How do you hold on to a surface that is both acidic and greasy? Our target is a glutamine amidotransferase type-2 domain-containing protein from Christiangramia sp., and its site mixes aspartates and glutamates with exposed hydrophobic side chains. A binder, here a nanobody, has to cover the nonpolar parts without leaving charges buried and unpartnered.

Here is the target: MTEKRQPMMKDAVNAQKEFPHYVDCTSKRSFIGDINEHALFADGFDSAIVGYDASSYCVVYNYDKCLKVLMERDDMSYPEAHEFMEFNVVGAYVGDFTPIFVHTL

Here is the starting nanobody: DVQLQESGGGLVQAGGSLRLSCAASGSIFSNSMVGWWRQAPGKEREFVARILTPDNITLADSVKGRFTISIDSAENTLALQMNRLKPEDTAVYYCFAPNLFDYWGQGTQVTVSS

The two are predicted to dock like this:
Amino acid sequence: MTEKRQPMMKDAVNAQKEFPHYVDCTSKRSFIGDINEHALFADGFDSAIVGYDASSYCVVYNYDKCLKVLMERDDMSYPEAHEFMEFNVVGAYVGDFTPIFVHTL
Amino acid sequence: DVQLQESGGGLVQAGGSLRLSCAASGSIFSNSMVGWWRQAPGKEREFVARILTPDNITLADSVKGRFTISIDSAENTLALQMNRLKPEDTAVYYCFAPNLFDYWGQGTQVTVSS
């Protein structure tokens, strides 16, 4: 089943994200946001949050979990998801709080 | 910051054709996945088409064979050519360019009359 990607509209997100599938991910986002009010979050990758960098307070994401999100939500093959991450995500710079994407071993 | 603006929507009779365009601030179309979603009244938004790279284009099953997605290098715009339109194609069409953040246009209305 291809997961449909919805625009990040305020009302739809609020109505549907209260529910249990994402409680742990929402907790990490809320915790980091409290620590760093300027934290920048990659849209749609909350389930891939690892934590935050102790020095910069940038949000840290698990790269492989980001691939999983793209493959399951956006119906991408592994090569497509990898290409998206390499060309659209990991090279982006959006200021001092640009999120970090790590490979875990 | 990226801003996306759609154009080319309108009213067209069933069986007709329409070409949508999306302009972006900056060079996002050369280095990013870009695509189109649509939302009909009373329905959830649904995927229409995307370009991941020039050699990796995906279309929704409902539009395969009728719609073509492309990047117009001369105008630096994303285009959606819609042929053999059906009343069920009536929707607001959104340009979509996910990157680190999800960038959406404001939408353009397409209405297909019987």

All structures and binding effects here are model predictions, and experiments might show something different.

At the start, the binder's CDR1 and CDR2 loops face the target's helical region around E80 and F84, while CDR3 reaches the target loops carrying D43 and V94. Each round mutates the best design so far, which we call the parent.

We begin with L100→Y in CDR3, and predicted affinity is lower. The leucine sits among the target's A42, A92, V94, P99 and F101, and its backbone hydrogen-bonds to that of target D43. With tyrosine, the binder cannot be placed reliably. Perhaps this hydrophobic pocket has no room for a long ring with a polar tip.

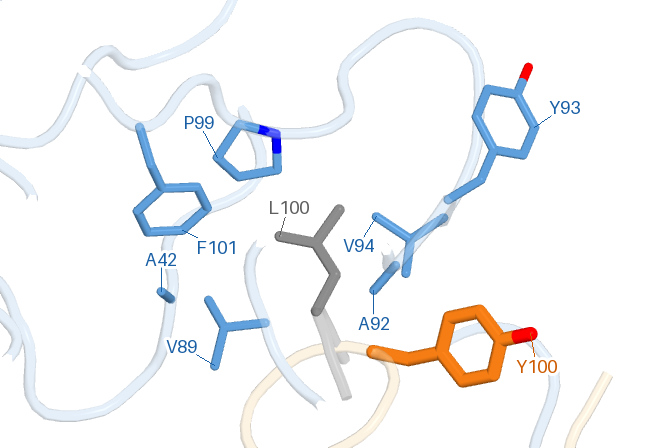
L100→Y near target A42, A92, V94 and P99, with the old side chain gray, the new one orange and target residues blue. In every panel, a dashed line is a polar contact in that particular model; a bond that most other predictions lack is treated as absent in the text.

Next comes D102→N, also in CDR3, which lowers predicted affinity. The aspartate lies against target D43 and hydrogen-bonds to it through the backbone. You might expect a neutral amide to help by removing the repulsion between two acids. But the mutant has no dependable pose, and the parent's contacts don't explain the loss.

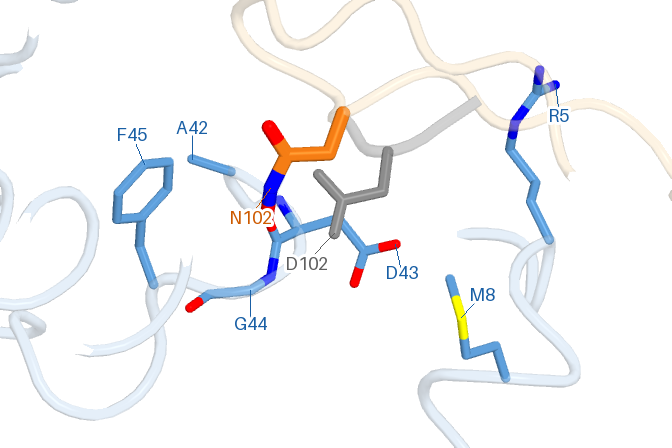
D102→N, with target R5, M8 and D43.

With L52→V + D102→T, predicted affinity again comes out lower. The binder's L52, in CDR2, rests on target E80 and F84, and a shorter valine may not reach them. Threonine puts a branched, neutral side chain where the aspartate faces target D43. The new arrangement is uncertain, and either mutation could be responsible.

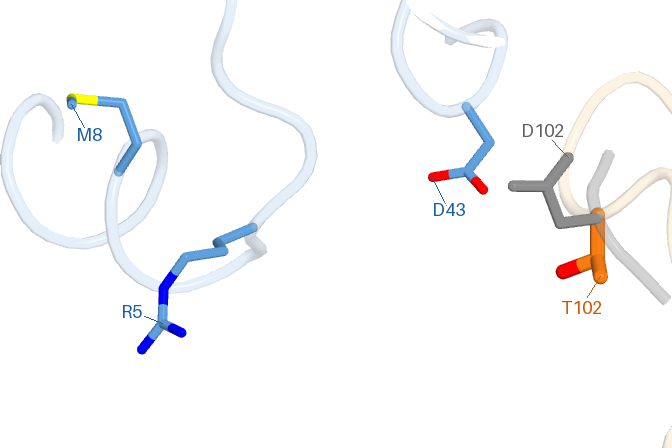
D102→T, shown with target R5, M8 and D43.

Now take R50→K + F101→M: predicted affinity is lower. In the parent, R50 of CDR2 donates a hydrogen bond to the backbone of target D74, and the binder's F101 lies on target D43 and V94. Lysine keeps the charge but lacks arginine's spread of donors, and methionine gives up the flat ring. Without a trustworthy pose, both remain possible causes.

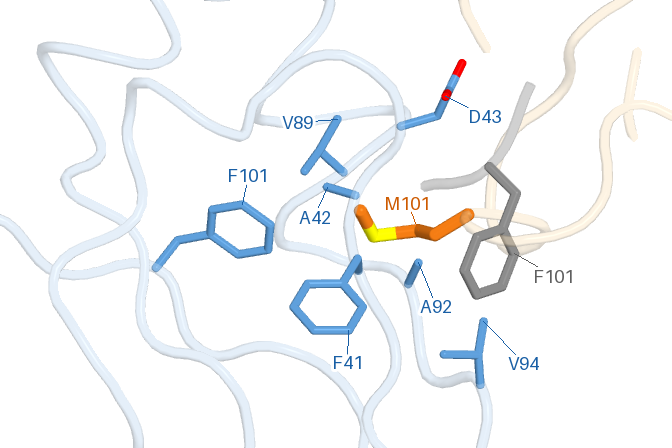
The binder's F101→M, with target F41, D43 and V94.

The pair M33→L + N56→R gives higher predicted affinity and becomes the parent. In CDR1, methionine touches target M76 and F84, with a backbone hydrogen bond to N88; leucine touches target D74 and M76. In CDR2, arginine replaces asparagine's hydrogen bond to target E80 with a salt bridge and also bonds to the backbone of target D75.

The whole binder shifts, so its N31 and L100 make backbone hydrogen bonds to target N88, and its L52 trades target F84 for M76. Positive charge plausibly suits this acidic patch, but we cannot separate the two mutations.

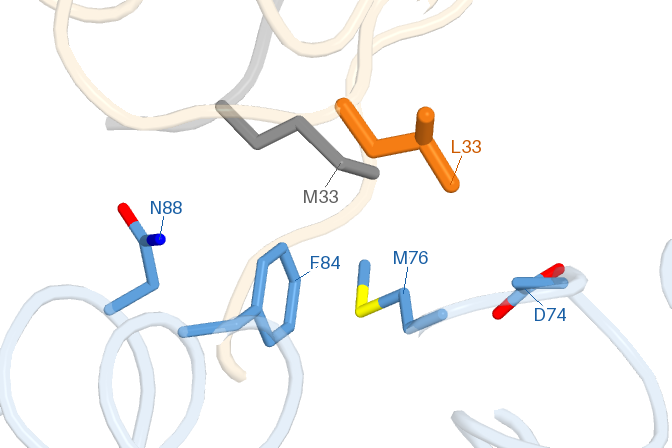
M33→L among target D74, M76, F84 and N88.

Then we have P98→K in CDR3, and predicted affinity is far higher. Proline only grazes target R5 and F84. Lysine lies along target F45 and F84 and hydrogen-bonds to the backbone of target D43. It seems to use both halves of its chemistry, a hydrocarbon stem and a polar tip, despite the like charge of target R73 nearby.

The pose moves again. The binder's R50 gains a salt bridge to target E80, its L33 moves from target D74 to F84, and its S32 loses a hydrogen bond to target N88. Some of the benefit may come from this resettling. We carry K98 forward.

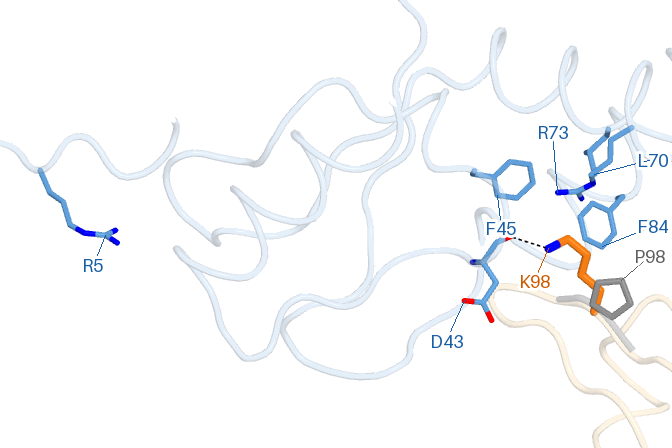
P98→K, with target D43, F45, R73 and F84.

On this parent, L33→F + R50→V makes predicted affinity far lower. The binder's L33 touches target F84, while its R50 engages the target's D74 backbone, M76 and E80. Valine can supply neither the hydrogen bond nor the salt bridge, and phenylalanine may crowd its neighbors. That is inference, since no convincing complex emerges.

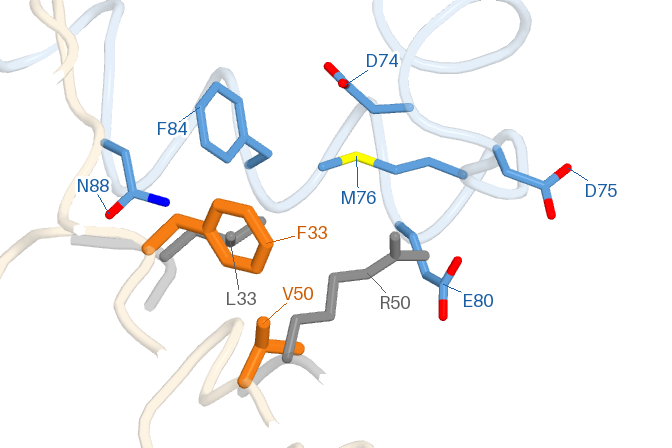
L33→F + R50→V, with target D74, M76, E80 and F84.

For K98→M + N99→D, predicted affinity is lower. Methionine still touches target F84 but loses target F45 and the bond to the D43 backbone, which suggests that lysine's amine matters. Meanwhile, asparagine's packing against target N88 fades to a light touch with aspartate, which also brings negative charge toward an acidic surface.

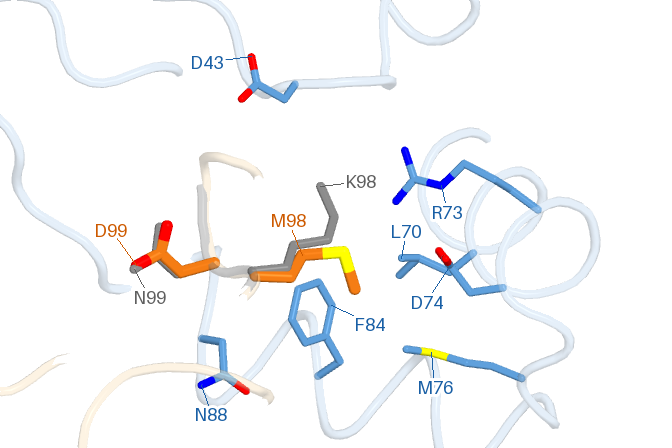
K98→M + N99→D near target D43, F84 and N88.

The round with L33→M + R56→N leaves predicted affinity about the same, so the parent stays. Methionine adds target M76 to the contact with F84. Asparagine keeps target E80 but gives up arginine's contact with P79 and its salt bridge, by now to target E83. Notice that this undoes our earlier gain in sequence. With K98 in the binder, that pair apparently matters less.

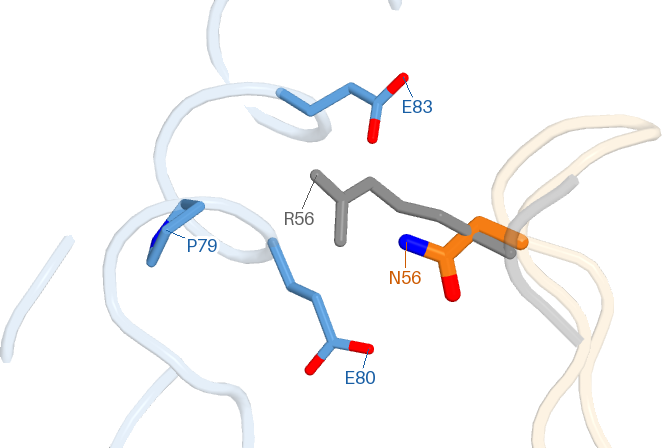
R56→N beside target P79, E80 and E83.

With S32→T + R50→G, we get far lower predicted affinity and no reliable placement. The binder's S32 only brushes target N88, whereas glycine removes the entire side chain that reaches target D74, M76 and E80. Losing arginine is the likelier cause, although this round doesn't isolate it.

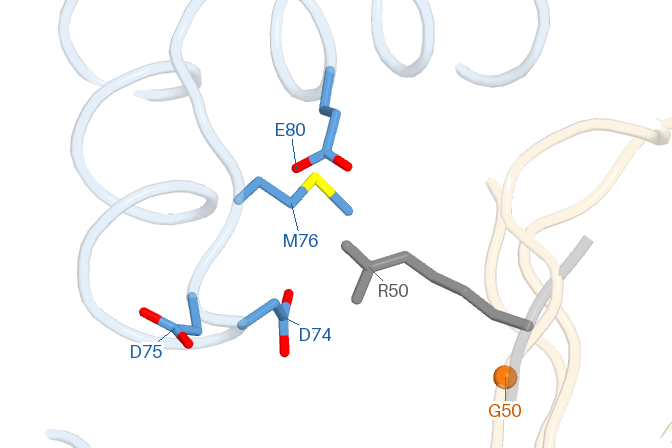
R50→G, with target D74, D75, M76 and E80.

What about L33→A alone? Predicted affinity is essentially unchanged, and we keep leucine. Alanine still touches target F84. Elsewhere, the binder's W37, F47 and T58 pick up target D74, D75 and E80, respectively, while its K98 leaves target F45 and R73. The interface seems able to adjust around a smaller residue here.

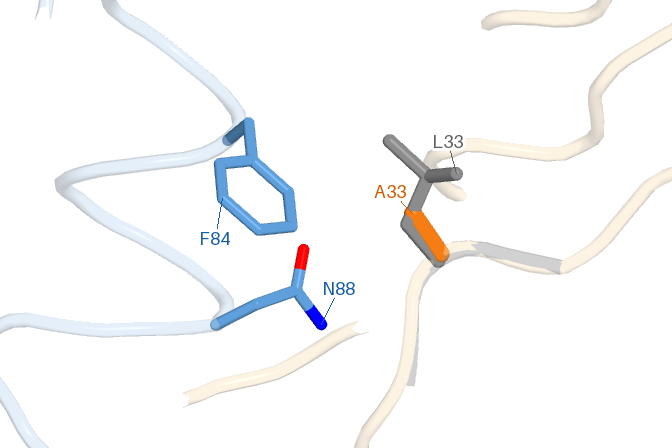
L33→A near target F84 and N88, with the old binder laid onto the new pose.

Next, S30→W + F101→R sends predicted affinity far lower. Serine has no steady target contact, and tryptophan merely skims target F87. Arginine forms a salt bridge with target D43, but phenylalanine's packing on target D43 and V94 is gone. A new salt bridge may not repay the loss of nonpolar contact, though the tryptophan could share the blame.

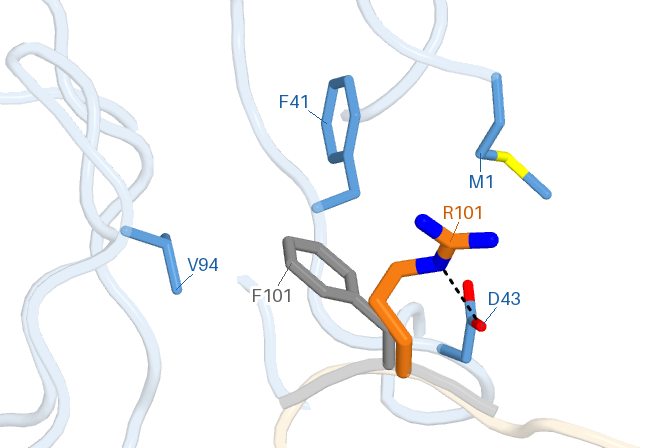
The binder's F101→R, with target F41, D43 and V94.

After S32→T + T53→Y, predicted affinity is lower. Threonine at binder position 32 brushes target N88 just as serine does. At position 53, a faint contact with target E83 gives way to a tyrosine with no steady partner. The binder's W37 and R50 gain contacts with target D74 and D75, while its K98 loses target F45. These small changes offer no clear explanation.

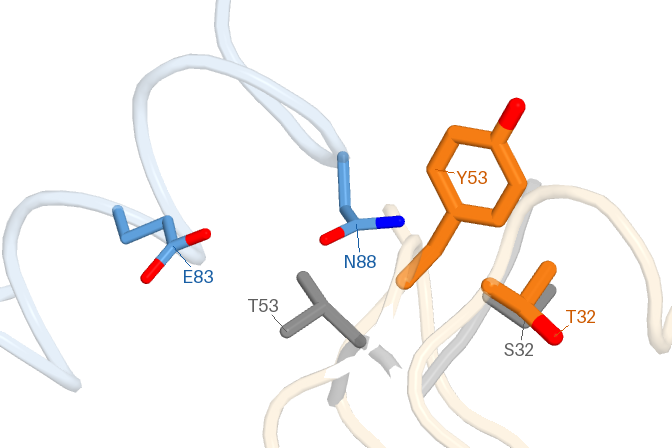
S32→T + T53→Y, with target E83 and N88.

The combination S32→T + N99→W holds predicted affinity roughly level and is not kept. Binder position 32 still only grazes target N88. Tryptophan extends asparagine's contact with target N88 to A92 and V94, but the binder's K98 loses both target F45 and its bond to the D43 backbone. The gain and the loss may cancel.

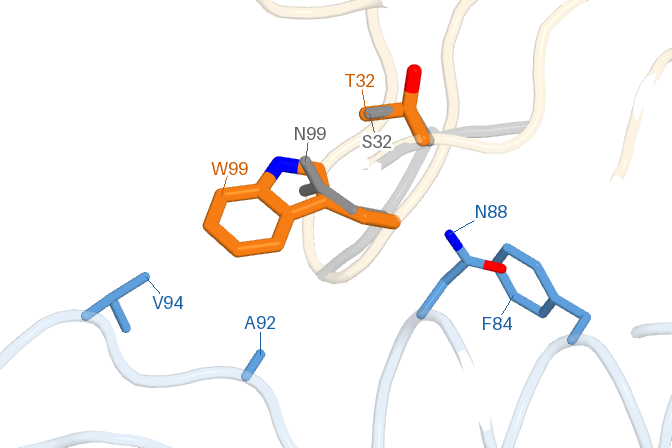
S32→T + N99→W near target F84, N88, A92 and V94.

With K98→R + F101→L, predicted affinity is far lower. Arginine stays on target F84 and near R73, and it forms a salt bridge with target D74, but it lacks lysine's contacts with target D43 and F45. Leucine hardly reaches target F41 and D43 and loses phenylalanine's contact with V94. Both mutations plausibly loosen CDR3's hold on the target loops.

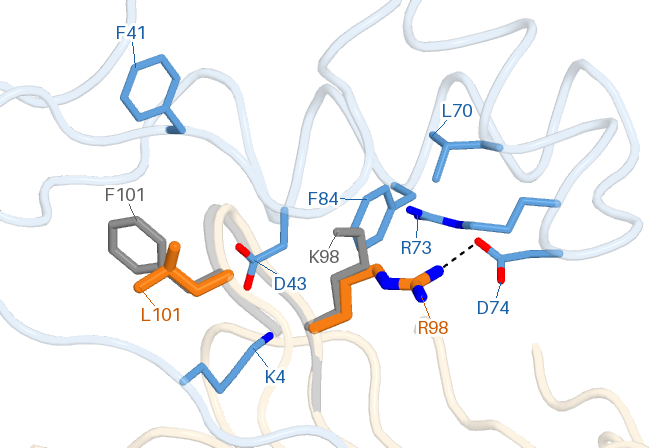
K98→R + F101→L near target D43, R73, D74 and F84, with the old binder laid onto the new pose.

Now consider T58→K + L100→I: predicted affinity is higher, and both are kept. In CDR2, threonine scarcely meets target E80, whereas lysine reaches a salt bridge with target D75. Isoleucine preserves leucine's backbone bond to target D43 and its contacts with V94 and P99, and exchanges target F101 for A42 and V89. The binder's L52 and F101 lose contact with target E83 and D43, respectively. The new charge pair, a closer aliphatic fit, or both could explain the gain.

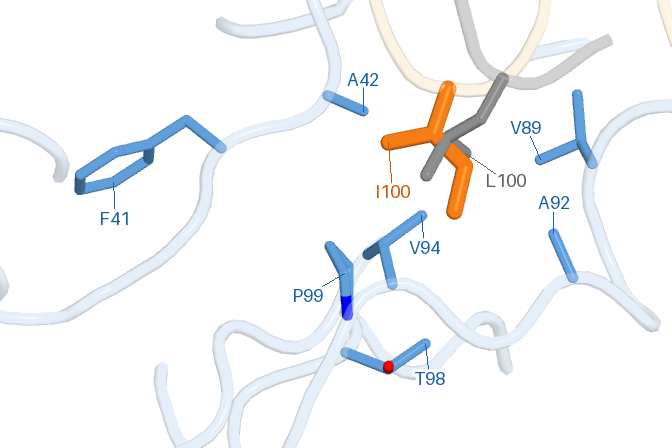
L100→I among target A42, V89, A92, V94 and P99.

That gives us the best design overall, carrying M33→L + N56→R + T58→K + P98→K + L100→I. Its predicted affinity is far higher than the starting nanobody's, and its interface is modelled with confidence.

Here is its sequence: DVQLQESGGGLVQAGGSLRLSCAASGSIFSNSLVGWWRQAPGKEREFVARILTPDRIKLADSVKGRFTISIDSAENTLALQMNRLKPEDTAVYYCFAKNIFDYWGQGTQVTVSS

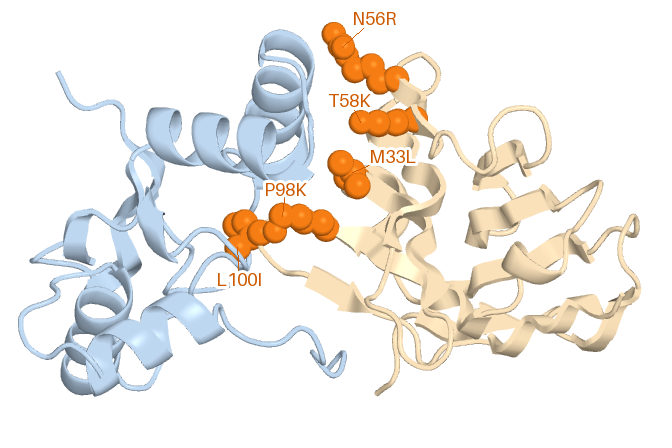
The whole final complex, with the target pale blue, the binder pale orange and the side chains that differ from the start as orange spheres.

So what does this target want? In CDR3, the predictions favor lysine at binder position 98, the one gain traced to a single mutation, lying on target F45 and F84 and bonding to the D43 backbone. They favor a branched aliphatic residue at 100 for the pocket around target V94, along with phenylalanine at 101 and aspartate at 102. In CDR2, they favor arginine at 50 and possibly lysine at 58, facing target D74, D75 and E80, though that evidence comes from paired mutations. Binder positions 33 and 56 look more forgiving.

The predictions argue against tyrosine at binder position 100, neutralizing its D102, or replacing its R50, K98 or F101. Positive charge appears most useful where it reaches a partner while leaving the hydrophobic packing and the backbone bonds to target D43 in place.